# Shaping a nanobody against a DUF2190 family protein

The starting design is a nanobody that sets all three CDR loops against a DUF2190 family protein from Candidatus Hydrogenedentes. Every structure and binding outcome here comes from computational prediction rather than measurement.

Target sequence: MAYGDVGGAVTELVVTCRTPASGAVNIAAGDAVKLTGAYTVDNATADEDAVFGQALADADANNVAIPVKVRGICVFSYAGTAPTVDGVKGIVASATDGKVKTPASGNGQGVNVKVDTGAAQVHGSVVRKAIAGWT

Starting nanobody: EVQLVESGGGLVQPGGSLRLSCAASGFTVRFAEMAWYRQAPGKGRELVAGIGRRGDTYYADSVKGRFTISRDNAKNTLYLQMNSLRPEDTAVYYCAALVFDPDGGYFTTHWGQGTLVTVSS

Co-folded model of the target and the binder:
Amino acid sequence: MAYGDVGGAVTELVVTCRTPASGAVNIAAGDAVKLTGAYTVDNATADEDAVFGQALADADANNVAIPVKVRGICVFSYAGTAPTVDGVKGIVASATDGKVKTPASGNGQGVNVKVDTGAAQVHGSVVRKAIAGWT
Amino acid sequence: EVQLVESGGGLVQPGGSLRLSCAASGFTVRFAEMAWYRQAPGKGRELVAGIGRRGDTYYADSVKGRFTISRDNAKNTLYLQMNSLRPEDTAVYYCAALVFDPDGGYFTTHWGQGTLVTVSS
């Protein structure tokens, strides 16, 4: 059992989301995903995309259900410079393959709790998504 | 259980070609980041080629233009096509996959047993 490993439904929140109605869908389990509409997620492939959560299943078709972890400790692959554990900055999407990175400015999503530079992975709390008009 | 089984190694003359295969089970290759590594006698294991979850590929400088990584999703198999082989390509070649475990919430790197490639006249 690794640190940050959580058990039971009370410590995590997994939301059943849906893939988009159109366009290519290529989501792998473990990918950072973005919210593109009501309960709708897609792979967060644009640099600096806000991360809504982590996909827990593969999906390659439109309009299908996909479980997304939106609260708890998520382990993401990162691209580029290793994120830091500083109590404040989280992550945003990178342009690479469902990976995350340190935001270029501001704080991104969540709070990083461990960085494993050997594996190019960051453990982060995925919570406190900024919604338009909220601070 | 995740398993990776390499095959296709052997003895080949300089300038020749080989195609390595890595049969995967316990996960779907289409959705995994995968790579080939090699280890020559007395040296560390080094990256040869990789393929990302969406099919983007990358290569060590020493093999660019000669080696091609690919996968066949229907057969759940990763390939390395090696052309214009040189004696310095002699090594044990390993298949690796980075697989997400949704129950544990983390990624694990899985390795095959390796397949020997010997390039000698």

Numbering is sequential along each chain, with no antibody scheme. In CDR1, Arg30 and Glu33 form salt bridges with target Asp60 and Lys99 respectively, while Phe31 rests on target Ile27, Ala28, Asp58 and Asp60. In CDR2, Arg53 pairs with target Asp31 and Arg54 with target Asp97, which also lies near the binder's like-charged Asp56. In CDR3, Phe100 covers target Ala29, Gly30, Gln54 and Leu56, and Phe107 meets target Gly30, Val75, Phe76 and Gln121.

Each variant makes swaps in the reference, the best nanobody so far, and is compared with it.

## Arg54Ile + Pro102Ala + Phe107Ile

Problem: What happens when Arg54Ile + Pro102Ala + Phe107Ile puts aliphatic side chains into CDR2 and CDR3?

Solution: The modelled interaction gets much weaker, and the starting design remains the reference. No reliable placement emerges. The swaps remove the charge that pairs with target Asp97, a proline grazing target Leu56 and the ring against target Gly30 and Phe76. Any of these losses could matter.

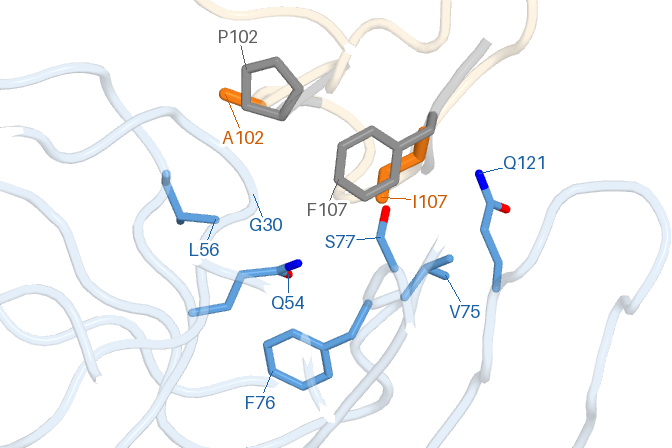
Phe107Ile and Pro102Ala near target Gly30, Leu56 and Phe76, with old side chains gray, new ones orange and target residues blue. Dashes in these pictures mark polar contacts in a single prediction; the description keeps to bonds found in a majority of the models.

## Glu33Gln + Gly52Lys

Problem: Glu33Gln + Gly52Lys makes the binder more positive. How does it fare?

Solution: Far weaker is the verdict on the modelled interaction, so the reference stands. Glutamine cannot keep the salt bridge to target Lys99, and lysine adds a long, charged chain where glycine just reaches target Asp97. Without a dependable pose, the cause stays open.

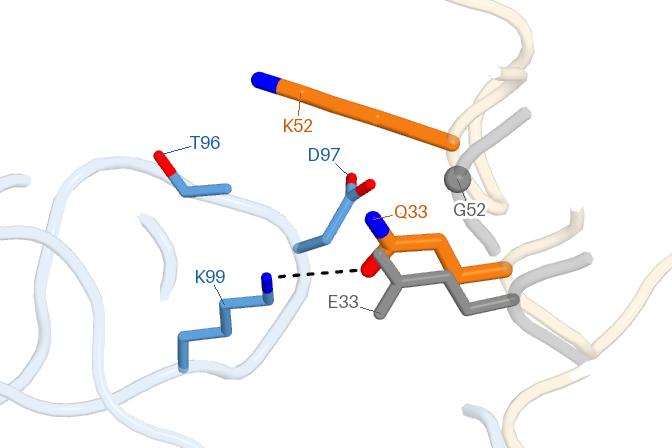
Glu33Gln and Gly52Lys beside target Thr96, Asp97 and Lys99.

## Arg30Glu + Phe100Tyr + Phe107Gln

Problem: What follows when Arg30Glu + Phe100Tyr + Phe107Gln reverses a CDR1 charge and makes CDR3 more polar?

Solution: The modelled interaction weakens sharply, and the variant is dropped. Its position on the target is uncertain. Glutamate might repel target Asp60, the old arginine's partner, while the added polar groups may disturb packing around target Gly30.

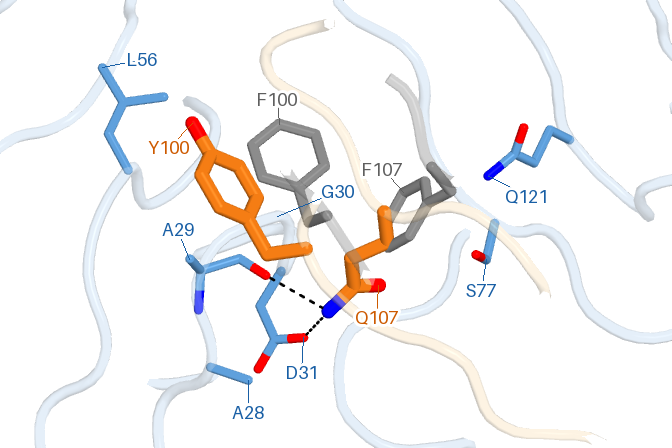
Phe107Gln and Phe100Tyr with target Ala29, Gly30, Leu56 and Gln121.

## Leu98Arg + Pro102Val

Problem: What does Leu98Arg + Pro102Val do in CDR3?

Solution: The modelled interaction gets stronger, and this variant becomes the reference. Leu98 only brushes the target, whereas the longer Arg98 donates hydrogen bonds to the backbone of target Ala119 and Ala120. Val102 settles against target Leu56, which proline scarcely reaches. Together these gains seem to outweigh Phe100 leaving target Leu56 and Phe107 leaving target Val75.

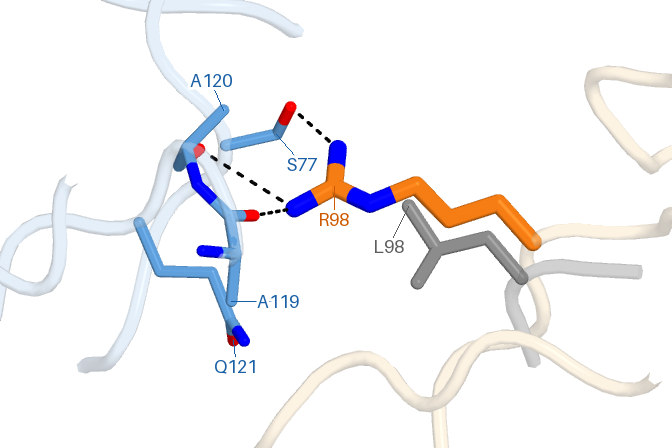
Leu98Arg beside target Ser77, Ala119, Ala120 and Gln121.

## Gly52Leu + Phe107Tyr

Problem: Gly52Leu + Phe107Tyr adds bulk to CDR2 and a hydroxyl to CDR3. What is the effect?

Solution: The modelled interaction stays about the same, and the reference is kept. Tyr107 preserves the ring's contacts and adds a hydrogen bond to the backbone of target Gly30, while Leu52 merely skims target Thr96 and Asp97. The new bond may do little more than replace one with water.

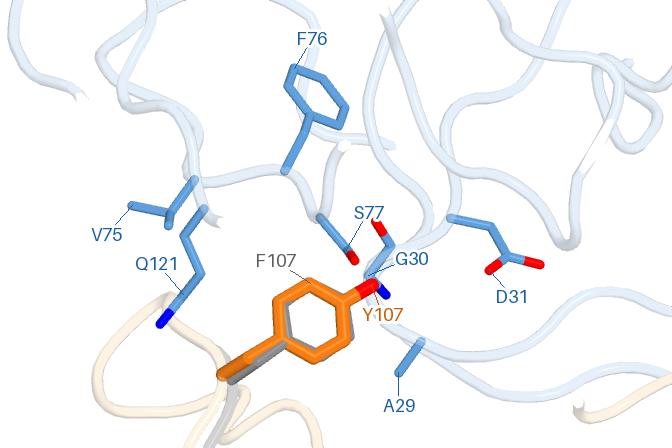
Phe107Tyr among target Gly30, Phe76, Ser77 and Gln121.

## Gly105Tyr + Tyr106Ile

Problem: What comes of Gly105Tyr + Tyr106Ile, which shifts a tyrosine one place along CDR3?

Solution: A weaker modelled interaction results, so neither swap is kept. Tyr105 hydrogen-bonds to target Glu12 and lies against target Leu56 and Lys69. Ile106 meets target Val75, and Phe100 regains target Leu56. These gains do not explain the decline, though Arg98 losing its bond to target Ala120 may contribute.

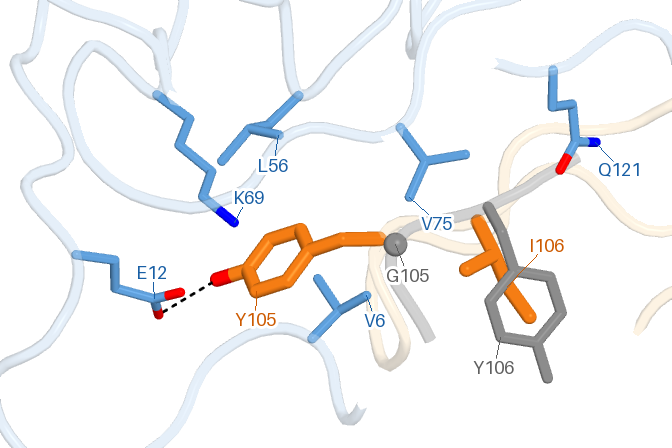
Gly105Tyr and Tyr106Ile near target Glu12, Leu56, Lys69 and Val75.

## Gly52Leu + Val99Arg + Phe107Tyr

Problem: Gly52Leu + Val99Arg + Phe107Tyr joins an earlier pair to a CDR3 arginine. How does it compare?

Solution: The modelled interaction strengthens, and all three swaps enter the reference. Tyr107 again bonds to target Gly30, and Leu52 again makes only glancing contact. Since that pair alone changes little, Val99Arg makes the difference in this setting. Yet Arg99, like valine, has no lasting target partner, so contacts do not explain why. Longer-range attraction to the target's acidic residues is one possibility.

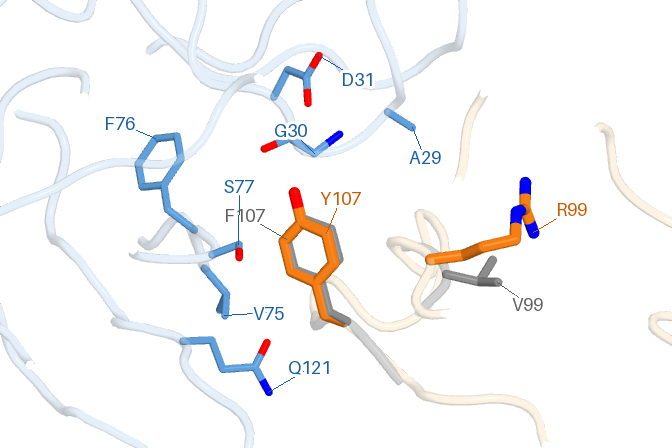
Phe107Tyr and Val99Arg, shown with target Gly30, Phe76 and Gln121.

## Thr28Arg + Gly104Leu

Problem: How does the design respond to Thr28Arg + Gly104Leu, which enlarges residues in CDR1 and CDR3?

Solution: Its modelled interaction gets stronger, and both swaps carry forward. Thr28 has no steady partner, but Arg28 joins Arg30 in pairing with target Asp60. Position 104 makes no persistent contact before or after. The salt bridge is a plausible explanation, although neither swap is tested alone.

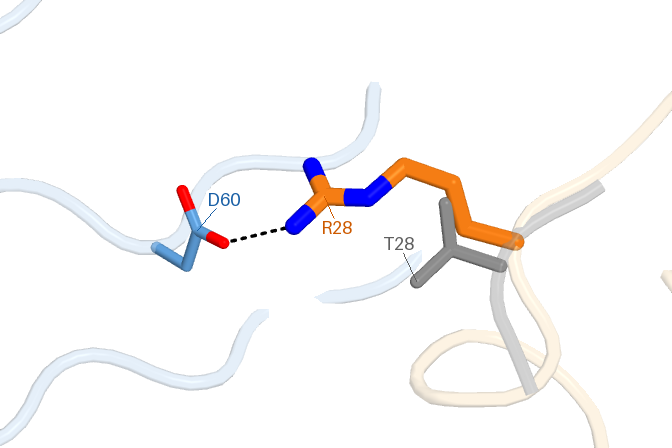
Thr28Arg with target Asp60.

## Arg28Ile + Phe31Leu

Problem: Where does Arg28Ile + Phe31Leu, a more aliphatic CDR1, leave the design?

Solution: It leaves the modelled interaction weaker, and the reference holds. Ile28 gives up the salt bridge to target Asp60. Leu31 picks up target Asn26 but no longer covers target Ala28, Ala59 or Asp60. Arg30 and Arg53 gain hydrogen bonds to target Asn26, and Arg99 pairs with target Asp58, apparently without making up the loss.

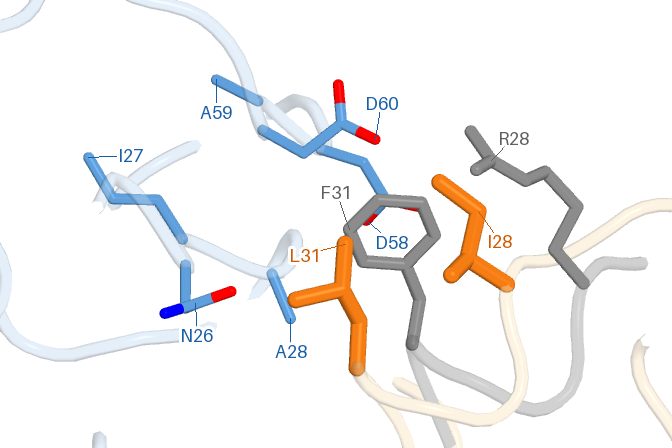
Phe31Leu and Arg28Ile near target Asn26, Ala28, Asp58 and Asp60.

## Arg54Lys + Val102Leu + Tyr107His

Problem: Arg54Lys + Val102Leu + Tyr107His trades each residue for a chemical relative. What changes?

Solution: The modelled interaction weakens, so the swaps are set aside. Lys54 retains the salt bridge to target Asp97, and Leu102 stays on target Leu56. His107 hydrogen-bonds to target Ser77 but loses tyrosine's bond to target Gly30 and its packing against target Phe76 and Gln121. The smaller ring is a suspect, though it is not isolated.

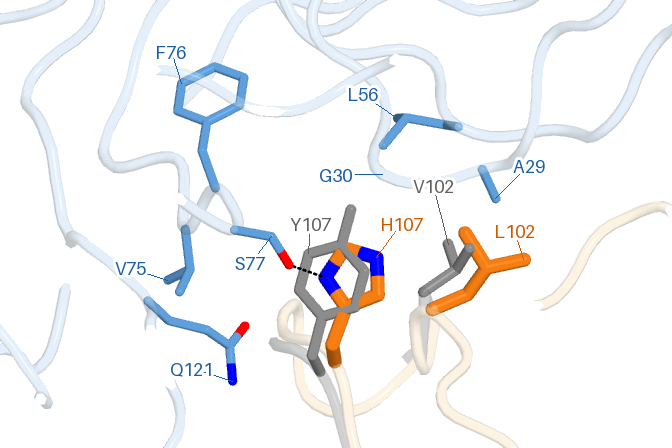
Tyr107His and Val102Leu with target Gly30, Leu56, Phe76 and Ser77.

## Arg53Ser + Phe100Thr + Leu104Val

Problem: What happens when Arg53Ser + Phe100Thr + Leu104Val shortens side chains in CDR2 and CDR3?

Solution: The modelled interaction becomes far weaker, leaving the reference unchanged. No trustworthy pose is found. Serine cannot reproduce Arg53's salt bridge to target Asp31, and threonine is probably too small to cover target Ala29, Gly30 and Gln54 as Phe100 does. Leu104 has no stable contact to lose.

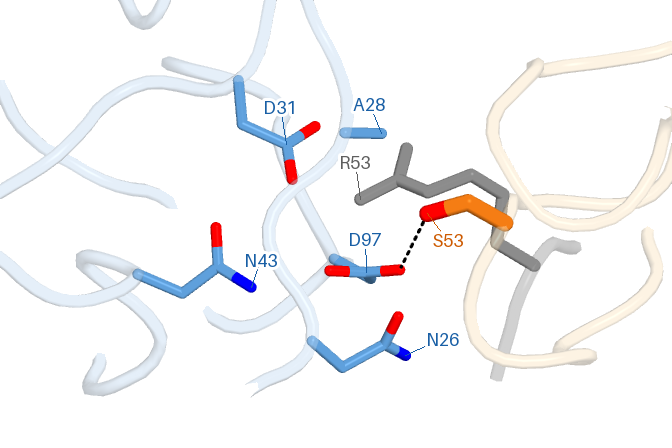
Arg53Ser near target Ala28, Asp31 and Asp97.

## Arg53Tyr + Arg54Tyr + Gly105Ala

Problem: Arg53Tyr + Arg54Tyr + Gly105Ala brings rings to CDR2 and a methyl group to CDR3. What is the result?

Solution: This variant has a weaker modelled interaction and is not retained. Tyr53 hydrogen-bonds to target Asp31 and Asn43, and Tyr54 to target Asn26 and Asn43, while Ala105 hardly reaches target Val75. The salt bridges to target Asp31 and Asp97 are gone, suggesting that neutral hydrogen bonds replace charge pairing poorly here.

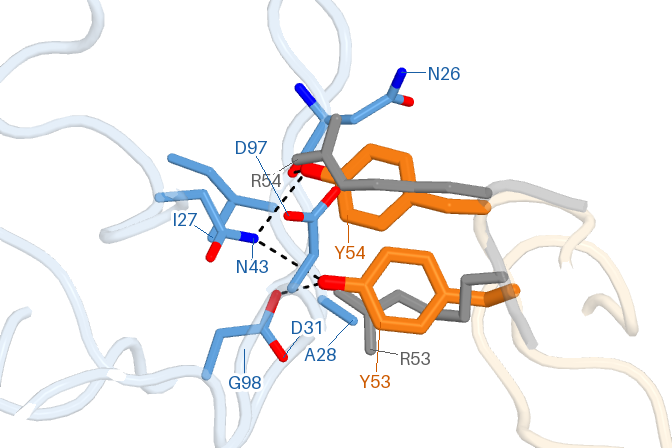
Arg53Tyr and Arg54Tyr among target Asn26, Asp31, Asn43 and Asp97.

## Arg53Asn + Arg54Thr + Tyr107Ser

Problem: How do the small polar residues of Arg53Asn + Arg54Thr + Tyr107Ser perform?

Solution: They make the modelled interaction much weaker, and the reference stays. Asn53 makes a backbone hydrogen bond with target Asn26, and Thr54 still touches target Asp97, but neither can form a salt bridge. Ser107 keeps only the backbone bond to target Gln121, and Phe31 slips off target Ile27. Losing charge and ring packing together probably accounts for the large drop.

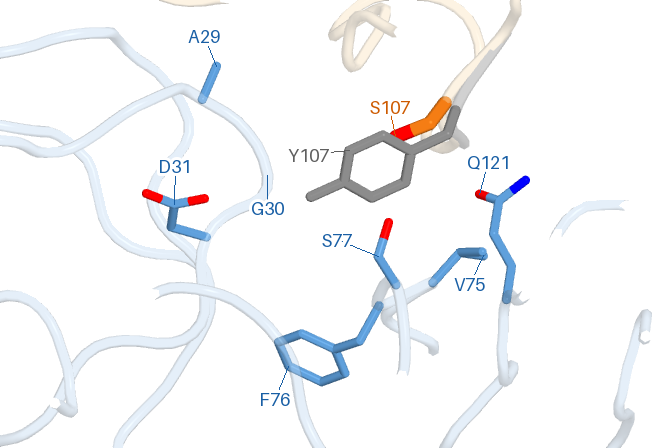
Tyr107Ser with target Gly30, Phe76, Ser77 and Gln121.

## Arg28Tyr + Phe100Leu

Problem: Arg28Tyr + Phe100Leu adds a ring to CDR1 and takes one from CDR3. What is the balance?

Solution: The modelled interaction weakens greatly, and both swaps are discarded. Tyr28 loses hold of target Asp60, and Leu100 stays on target Ala29 and Gly30 but misses target Gln54. Arg54 gains a backbone bond to target Asp97. Position 100 may need its flat ring, though these modest contact changes only partly explain the fall.

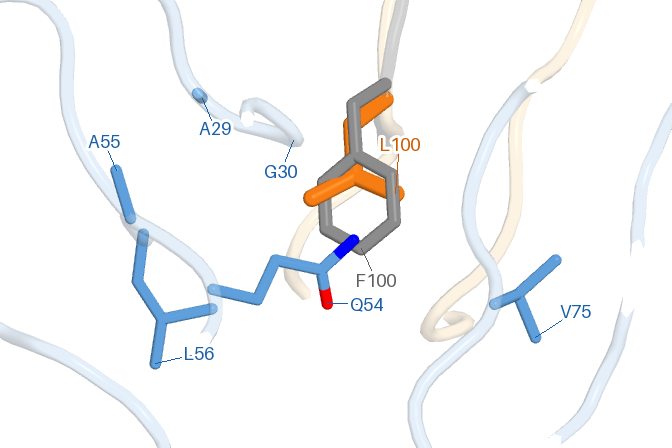
Phe100Leu beside target Ala29, Gly30 and Gln54.

## Arg30Asn + Arg54Tyr + Arg98Asn

Problem: What follows when Arg30Asn + Arg54Tyr + Arg98Asn replaces an arginine in each loop?

Solution: The modelled interaction gets weaker, so the reference remains. Asn30 loses the pairing with target Asp60. Tyr54 exchanges the salt bridge to target Asp97 for hydrogen bonds and packing around target Asn26, Asn43 and Thr45. Asn98 makes no steady contact, presumably being too short to reach target Ser77, Ala119 and Ala120 as arginine does.

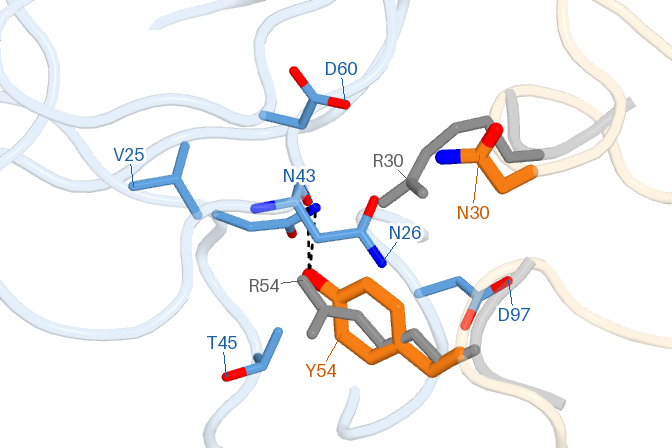
Arg54Tyr and Arg30Asn near target Asn26, Asn43, Asp60 and Asp97.

## Phe31Trp + Arg98Ile

Problem: Phe31Trp + Arg98Ile enlarges a CDR1 ring and makes CDR3 more hydrophobic. How does it fare?

Solution: A much weaker modelled interaction follows, and the variant is left behind. Despite its size, Trp31 loses target Ile27 and Ala59. Ile98 removes a positive charge near target Lys99, but also the hydrogen bonds to target Ser77, Ala119 and Ala120. Any relief from repulsion seems small beside the combined losses.

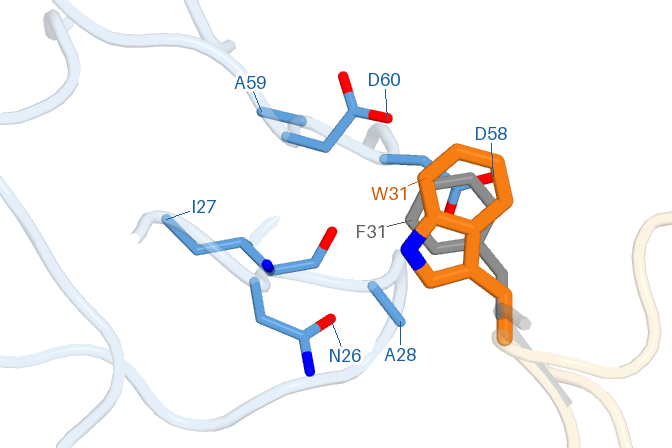
Phe31Trp with target Ile27, Ala28, Ala59 and Asp60.

## What this target wants

The best design carries Thr28Arg + Gly52Leu + Leu98Arg + Val99Arg + Pro102Val + Gly104Leu + Phe107Tyr. Its modelled interaction is far stronger than the starting design's, and its interface is predicted with moderate confidence.

Final nanobody: EVQLVESGGGLVQPGGSLRLSCAASGFRVRFAEMAWYRQAPGKGRELVAGILRRGDTYYADSVKGRFTISRDNAKNTLYLQMNSLRPEDTAVYYCAARRFDVDLGYYTTHWGQGTLVTVSS

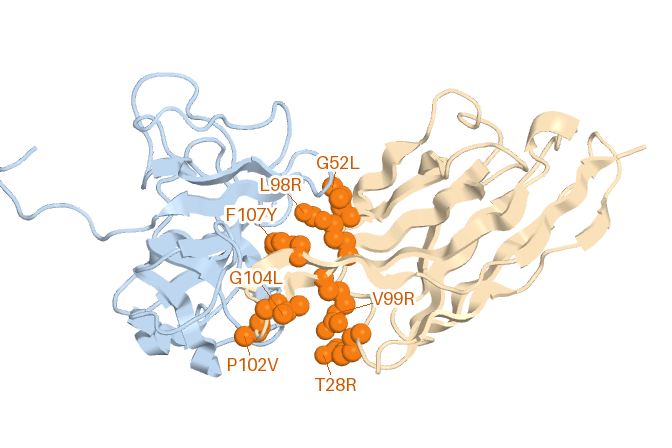
The whole final complex, with the target pale blue, the binder pale orange and side chains that differ from the start as orange spheres.

The predictions favor positive side chains facing the target's aspartates: binder Arg28 and Arg30 at Asp60, Arg53 at Asp31 and Arg54 at Asp97. Binder Glu33 supplies the opposite charge for target Lys99. At binder position 98, they favor arginine, a long hydrogen-bond donor that reaches the backbone of target Ala119 and Ala120. Binder Arg99 also helps, without a steady partner.

For packing, they favor Phe31 across target Ile27, Ala28 and Asp58 to Asp60, Phe100 over target Ala29, Gly30 and Gln54, and phenylalanine or tyrosine at 107 against target Gly30, Phe76 and Gln121. Binder Val102 provides a compact hydrophobic partner for target Leu56.

Because the swaps come in groups, most of these preferences are inferences. The predictions argue against neutralizing or reversing the paired charges, shrinking the rings at binder positions 31, 100 and 107, or assuming that extra contacts alone make a better design.